The target was a YlbF family regulator from Eubacteriales.

Target sequence: MTNEITEKAGLLADAIARSTELAELRSTEDVMAADLTAQQLIAELQKAQERFMKSQQENSEPSEADKKLVDEIETKVEANAAIAAYMKAQDNFTEMLDTVNSILAGAIAGSDGCSCGDDGCNSGGCDVSGCGSGGCGCGGR

Starting minibinder: QPSPSSRRRERRIRLLLMLLRLAIREGDERRIRELSPEIIRLAGPEAEFMRNRIILIIPVLRANQ

Structure prediction before any mutation:
Amino acid sequence: MTNEITEKAGLLADAIARSTELAELRSTEDVMAADLTAQQLIAELQKAQERFMKSQQENSEPSEADKKLVDEIETKVEANAAIAAYMKAQDNFTEMLDTVNSILAGAIAGSDGCSCGDDGCNSGGCDVSGCGSGGCGCGGR
Amino acid sequence: QPSPSSRRRERRIRLLLMLLRLAIREGDERRIRELSPEIIRLAGPEAEFMRNRIILIIPVLRANQ
Repeated sequence: MTNEITEKAGLLADAIARSTELAELRSTEDVMAADLTAQQLIAELQKAQERFMKSQQENSEPSEADKKLVDEIETKVEANAAIAAYMKAQDNFTEMLDTVNSILAGAIAGSDGCSCGDDGCNSGGCDVSGCGSGGCGCGGR
Repeated sequence: QPSPSSRRRERRIRLLLMLLRLAIREGDERRIRELSPEIIRLAGPEAEFMRNRIILIIPVLRANQ
């Protein structure tokens, strides 16, 4: 049954919740939220992003002036110390989640990838090339 | 080697992920729904990888509000 999967997922969620990566993300976010200059820059970024998305919704390409404005705002945002600290914490947190994601994807892909490797994997479904080379990779081809 | 336009796209994605986190913290469901597909679209050939990342980010951050 899936009870084991649910239990392991709960343990994973608990580990993420206690991770230094999430703690740093929350800590830097709190510092950023209290920084008035950072908040002004975030507000400017939000306005620029909304304008950029409006162009996408109208299926039009942003003008060079709009691209330049967005680039200028994003440069100022990245230069802010509180935002830079948050962005570093975000990178670390994202890397942790990407690692989890890669482990899961690798396990699932490995299952699929063995369909042609061994008779035990796919005895009834050999639908690839002839037995000489192993067809779909089935058998000791 | 990443091109200048590729670096700008990656920076934009990182900043939109920040805005997504802030929207999640504020419970701004409209902004979450608007930001998520834009971030995935910007990932281009890596859109499936980005979708998987966002699928993990949202529930984890909501659970730890």

All structures and binding effects described here were computed, not measured.

The first design put leucine in place of binder Glu34, and predicted binding stayed put. Either side chain lay against target Met53, suggesting that this helix 2 position did not need a charge. The starting design remained the parent.

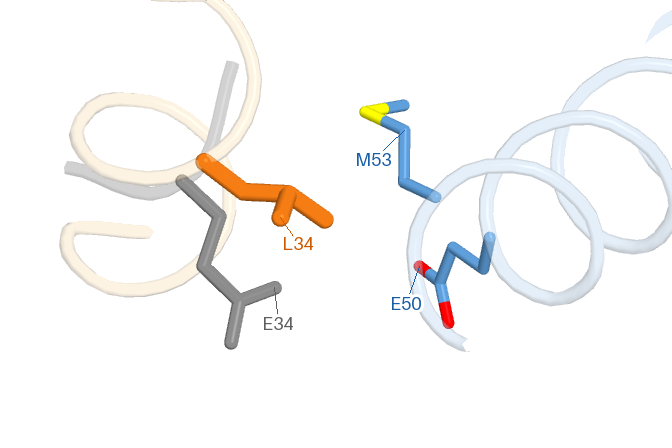
Binder Glu34 (gray) and its leucine replacement (orange), with target Glu50 and Met53 (blue). Throughout, dashed lines are the polar contacts of just the one model drawn; some don't hold up in repeat predictions, and the text doesn't count them.

The next design carried aspartate in place of binder Leu16 and phenylalanine in place of Leu35, and the computed verdict was destabilizing for binding. The leucines, on helices 1 and 2, had rested against target Gln49. Aspartate hydrogen-bonded to it instead, phenylalanine found no lasting contact, and the binder shifted. Lost packing may have outweighed the new bond, though neither mutation could be blamed alone.

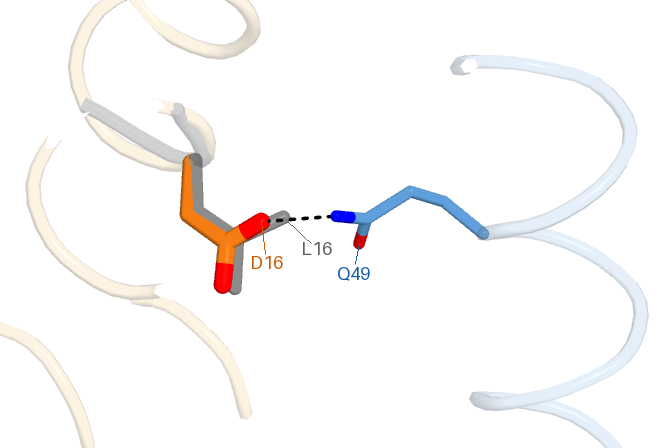
Aspartate in place of binder Leu16, beside target Gln49.

As far as binding went, alanine in place of binder Ser6 with leucine in place of Ile40 was predicted to be neutral. Neither position, on helices 1 and 2 respectively, engaged the target steadily before or after, and the parent was kept.

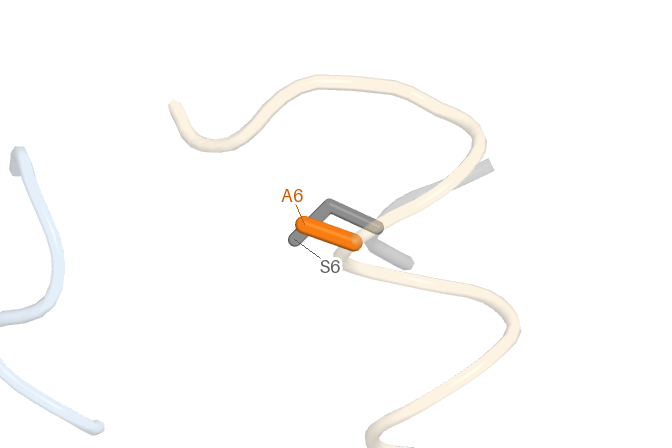
Alanine in place of binder Ser6, with no target residue close enough to show.

With lysine in place of binder Leu15 and serine in place of Arg31, predicted binding went down. On helix 1, leucine had met target Glu74 and Met87. Lysine formed a salt bridge with target Glu78 but brought a charged side chain beside nonpolar Leu45 and Val77. On helix 2, serine gave up arginine's salt bridge to target Glu50. Either mutation could have been responsible.

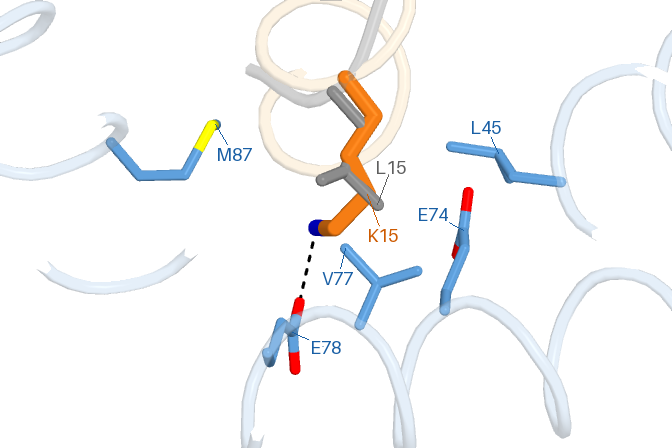
Lysine in place of binder Leu15, among target Leu45, Glu74, Val77, Glu78 and Met87.

Glutamine in place of binder Glu38 came with methionine in place of Leu56, a pair predicted to stabilize binding. On helix 2, glutamine kept the contact with target Met53 and added a hydrogen bond to Gln49. On helix 3, methionine reached beyond target Asn101 to nonpolar Leu97 and Val100, as a long, flexible side chain can. Their contributions could not be separated, and both entered the new parent.

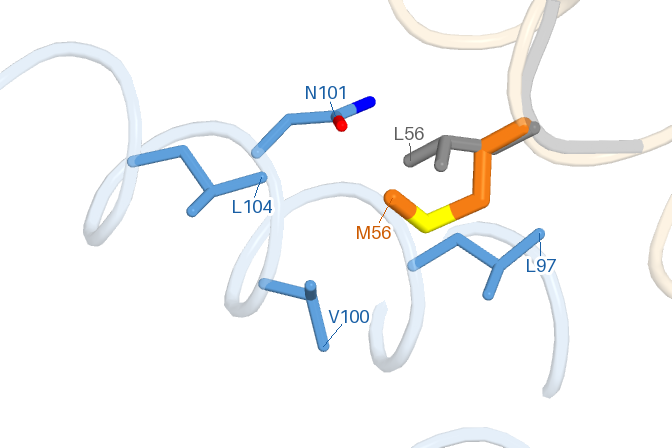
Methionine in place of binder Leu56, near target Leu97, Val100, Asn101 and Leu104.

For modelled binding, threonine in place of binder Leu17 was detrimental. This helix 1 position went from grazing target Gln90 to resting against it, while binder Leu61 lost target Phe93 and binder Asn64 lost target Leu22 and Arg26. Threonine suits helices less well than leucine, so the cost may have been indirect.

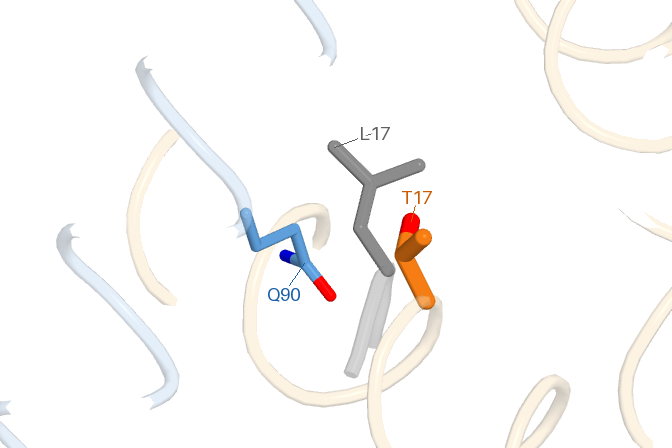
Threonine in place of binder Leu17, beside target Gln90.

With phenylalanine in place of binder Met18 on helix 1, predicted binding fell. The ring kept methionine's hydrophobic neighbors on the target and added Ile42, but binder positions 14 and 18 lost their backbone hydrogen bonds to target Gln90. Binder Arg14 also lost its salt bridge to target Asp91. The rigid ring perhaps fitted only by disturbing these polar contacts.

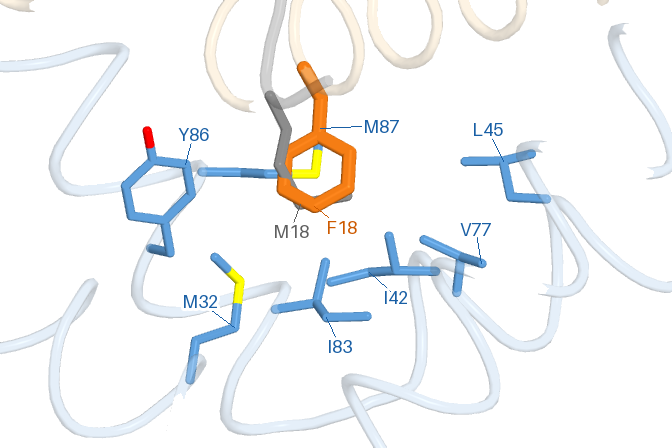
Phenylalanine in place of binder Met18, among target residues including Met32, Ile42, Ile83, Tyr86 and Met87.

Another design had glutamate in place of binder Arg14 and isoleucine in place of Gln65, which together were computed to destabilize binding. From helix 1, arginine had paired with target Glu78 and Asp91. Glutamate lost those salt bridges and put negative charge near Asp91. The binder's terminal glutamine had only brushed target Arg26, making the charge reversal the likelier cause, though it was not tested alone.

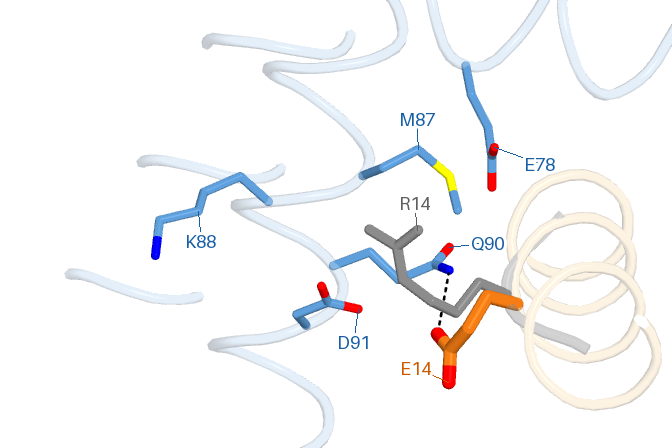
Glutamate in place of binder Arg14, near target Glu78, Met87, Gln90 and Asp91.

As for tyrosine in place of both binder Arg11 and Phe49, the predicted effect was detrimental. On helix 1, tyrosine lay against target Glu78 and Met87 but could not replace arginine's salt bridges to Asp71, Glu74 and Glu78. On helix 3, the other tyrosine lost phenylalanine's contact with target Asp98. Both losses may have mattered.

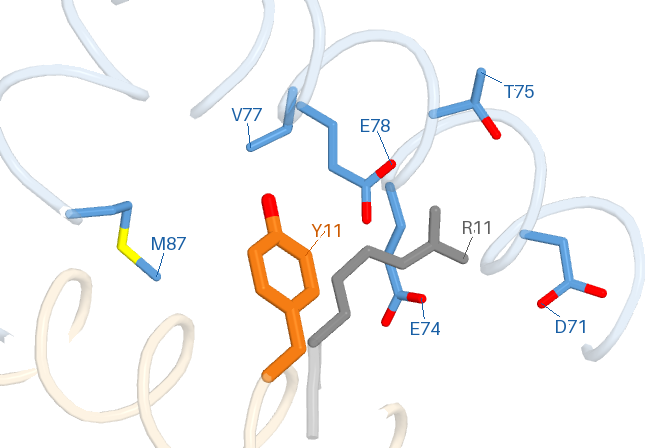
Tyrosine in place of binder Arg11, near target Asp71, Glu74, Glu78 and Met87.

With isoleucine in place of binder Pro59, predicted binding went up, and this design became the parent. Neither residue held a steady target contact, so direct interactions did not explain the gain. Proline interrupts helical hydrogen bonding, and removing it may have steadied helix 3, where neighboring Val60 now reached target Leu97.

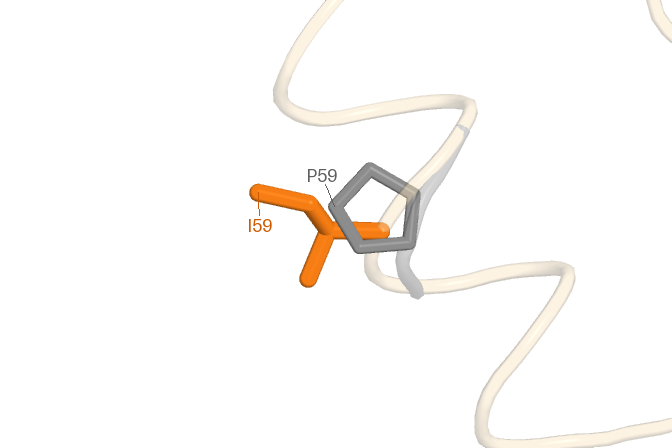
Isoleucine in place of binder Pro59, with no target residue close enough to show.

The next mutation, methionine in place of binder Arg21, was modelled as stabilizing for binding and was carried forward. From helix 1, arginine had hydrogen-bonded to target Gln90 and Thr94. Methionine instead nestled among target Leu25, Gln90 and Phe93, suggesting that this partly nonpolar patch preferred hydrophobic packing to those bonds.

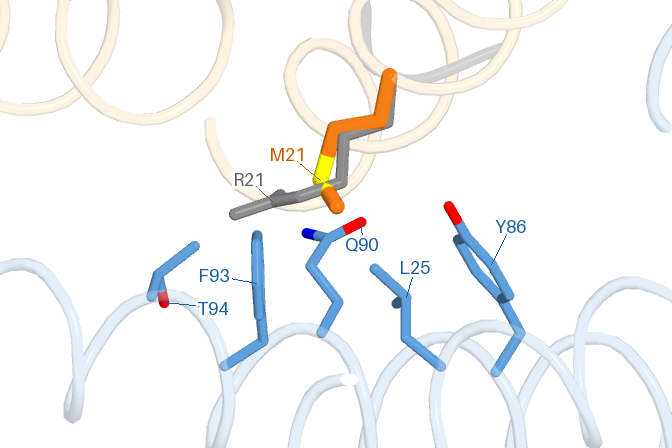
Methionine in place of binder Arg21, among target Leu25, Tyr86, Gln90, Phe93 and Thr94.

As far as predicted binding went, lysine in place of binder Arg14 with valine in place of Glu34 was neutral, leaving the parent unchanged. Lysine lost target Glu78 and Met87 but kept the salt bridge to Asp91 and the backbone hydrogen bond to Gln90, which apparently sufficed. Valine, like the glutamate before it, only skimmed the target.

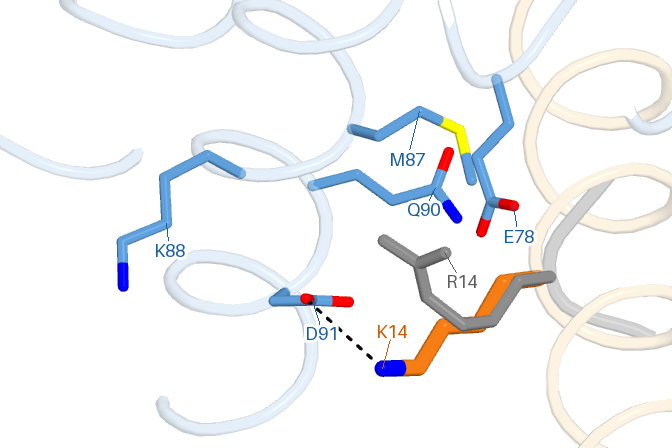
Lysine in place of binder Arg14, near target Glu78, Met87, Gln90 and Asp91.

When lysine in place of binder Arg14 was paired with tyrosine in place of Arg25, computed binding held about level. Lysine again paired with target Asp91. Farther along helix 1, tyrosine still touched target Glu29, and losing the salt bridge there may have been offset by relief of repulsion from target Arg26. Neither mutation was kept.

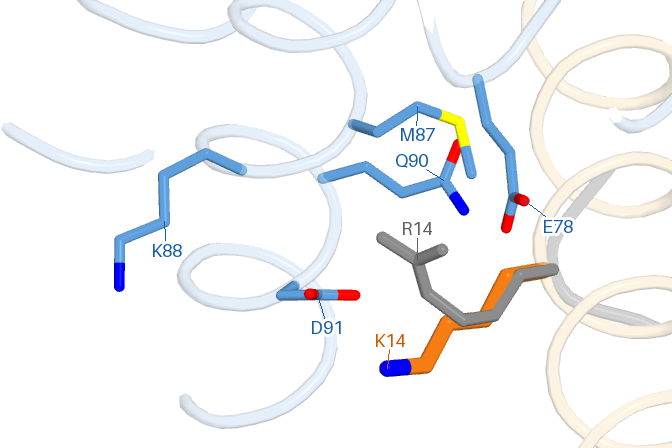
Lysine in place of binder Arg14, with target Glu78, Lys88, Gln90 and Asp91 nearby.

A further design carried aspartate in place of binder Pro45 and leucine in place of Met56, and the predicted verdict was neutral. Position 45, in a loop, had no lasting target contact either way. Leucine kept target Leu97 and exchanged Asn101 for Val100, so either hydrophobic side chain seemed adequate here. The parent stood.

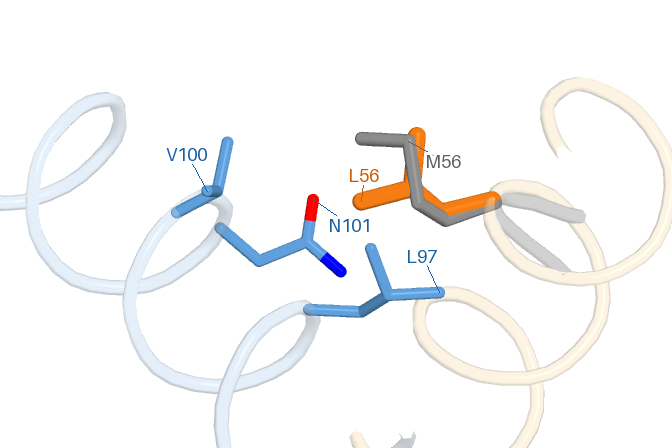
Leucine in place of binder Met56, beside target Leu97, Val100 and Asn101.

For binding the target, methionine in place of binder Leu15 with tryptophan in place of Met21 was predicted to be detrimental. Both positions kept their partners, and position 15 added target Val77 and Glu78. However, binder Arg14 and Met18 lost their backbone hydrogen bonds to target Gln90, and binder Leu61 lost target Phe93. Extra length or bulk at either site may have displaced these contacts.

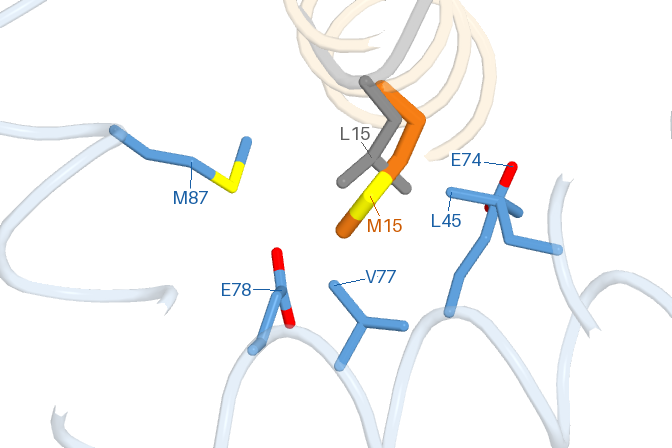
Methionine in place of binder Leu15, among target Leu45, Glu74, Val77, Glu78 and Met87.

With isoleucine in place of binder Met18, predicted binding hardly moved, and the parent was retained. Isoleucine traded target Ile83 for Met87 while keeping Tyr86 and the backbone hydrogen bond to Gln90. Compared with phenylalanine, this smaller hydrophobic side chain seemed easier to accommodate.

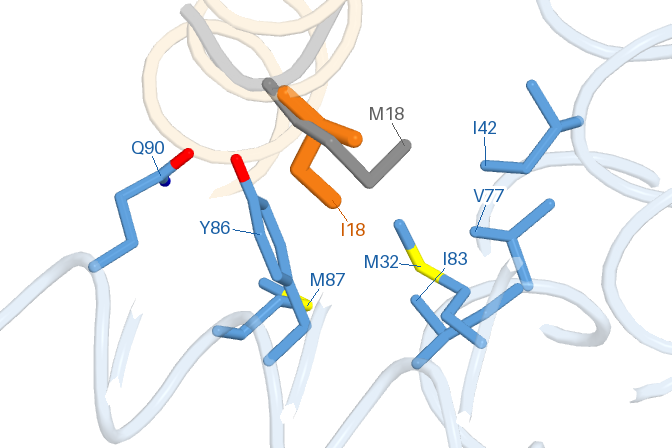
Isoleucine in place of binder Met18, near target Ile83, Tyr86, Met87 and Gln90.

Tryptophan in place of binder Leu22 was computed to be neutral for binding and was not adopted. From helix 1, leucine had touched target Met32 and Ile42, whereas the ring lay against Glu29, Met32 and Ala33. The new contacts presumably balanced the loss.

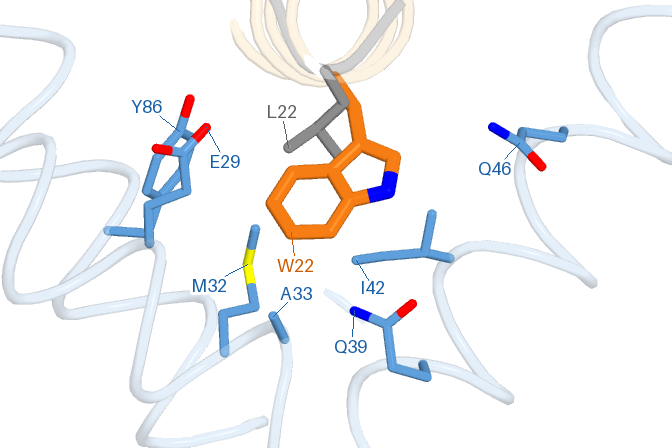
Tryptophan in place of binder Leu22, near target Glu29, Met32, Ala33 and Ile42.

As for glutamate in place of binder Gln38, the predicted effect was neutral, and glutamine stayed. By now it only grazed target Gln49 and Met53, and glutamate made no steady contact. Whatever glutamine had contributed earlier, it appeared dispensable in this parent.

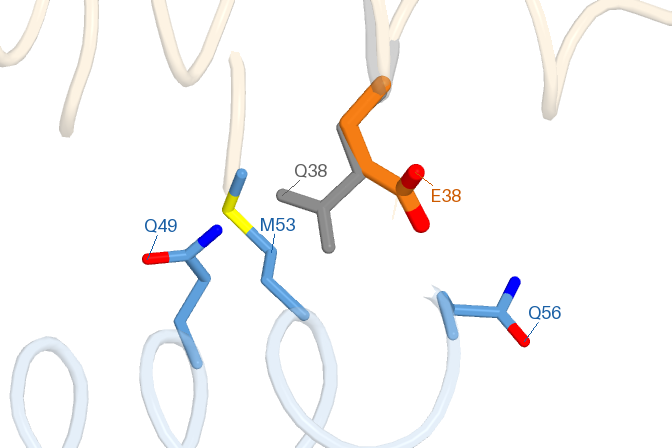
Glutamate in place of binder Gln38, near target Gln49, Met53 and Gln56.

The best design overall carried methionine in place of Arg21, glutamine in place of Glu38, methionine in place of Leu56 and isoleucine in place of Pro59. It was predicted to bind far better than the start, with a confidently modelled interface.

Final sequence: QPSPSSRRRERRIRLLLMLLMLAIREGDERRIRELSPQIIRLAGPEAEFMRNRIIMIIIVLRANQ

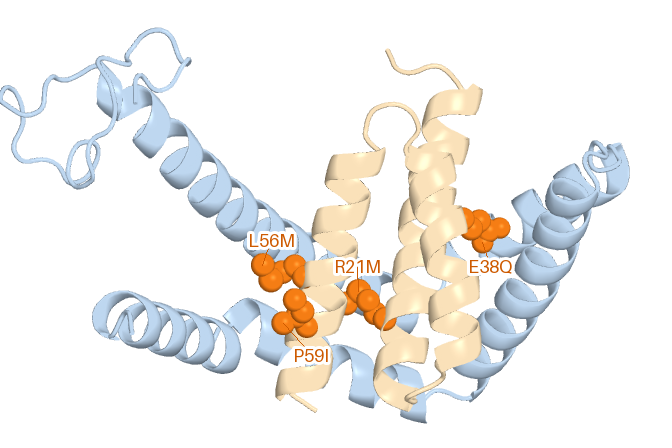
The final complex, with the target pale blue, the binder pale orange and the mutated side chains as orange spheres.

The predictions favored an interface carried by binder helices 1 and 3. On helix 1, they favored positive charge at positions 11 and 14, facing target Asp71, Glu74, Glu78 and Asp91, with lysine tolerated at 14. Beside these, they favored moderately sized hydrophobic residues: leucine at 15, methionine or isoleucine at 18, and methionine at 21 against target Leu25 and Phe93. Binder leucines 16, 19 and 35 covered target Gln49, while binder position 22 accepted leucine or tryptophan.

On helix 3, the predictions favored isoleucine over proline at 59, with methionine or leucine at 56 joining binder Val60 and Leu61 over target Phe93 and Leu97. They disfavored threonine at binder position 17 and phenylalanine at 18. Less certainly, because the mutations came in pairs, they also argued against losing positive charge at 11 or 14, adding charge at 15 or 16, and lengthening or enlarging the side chains at 15 and 21.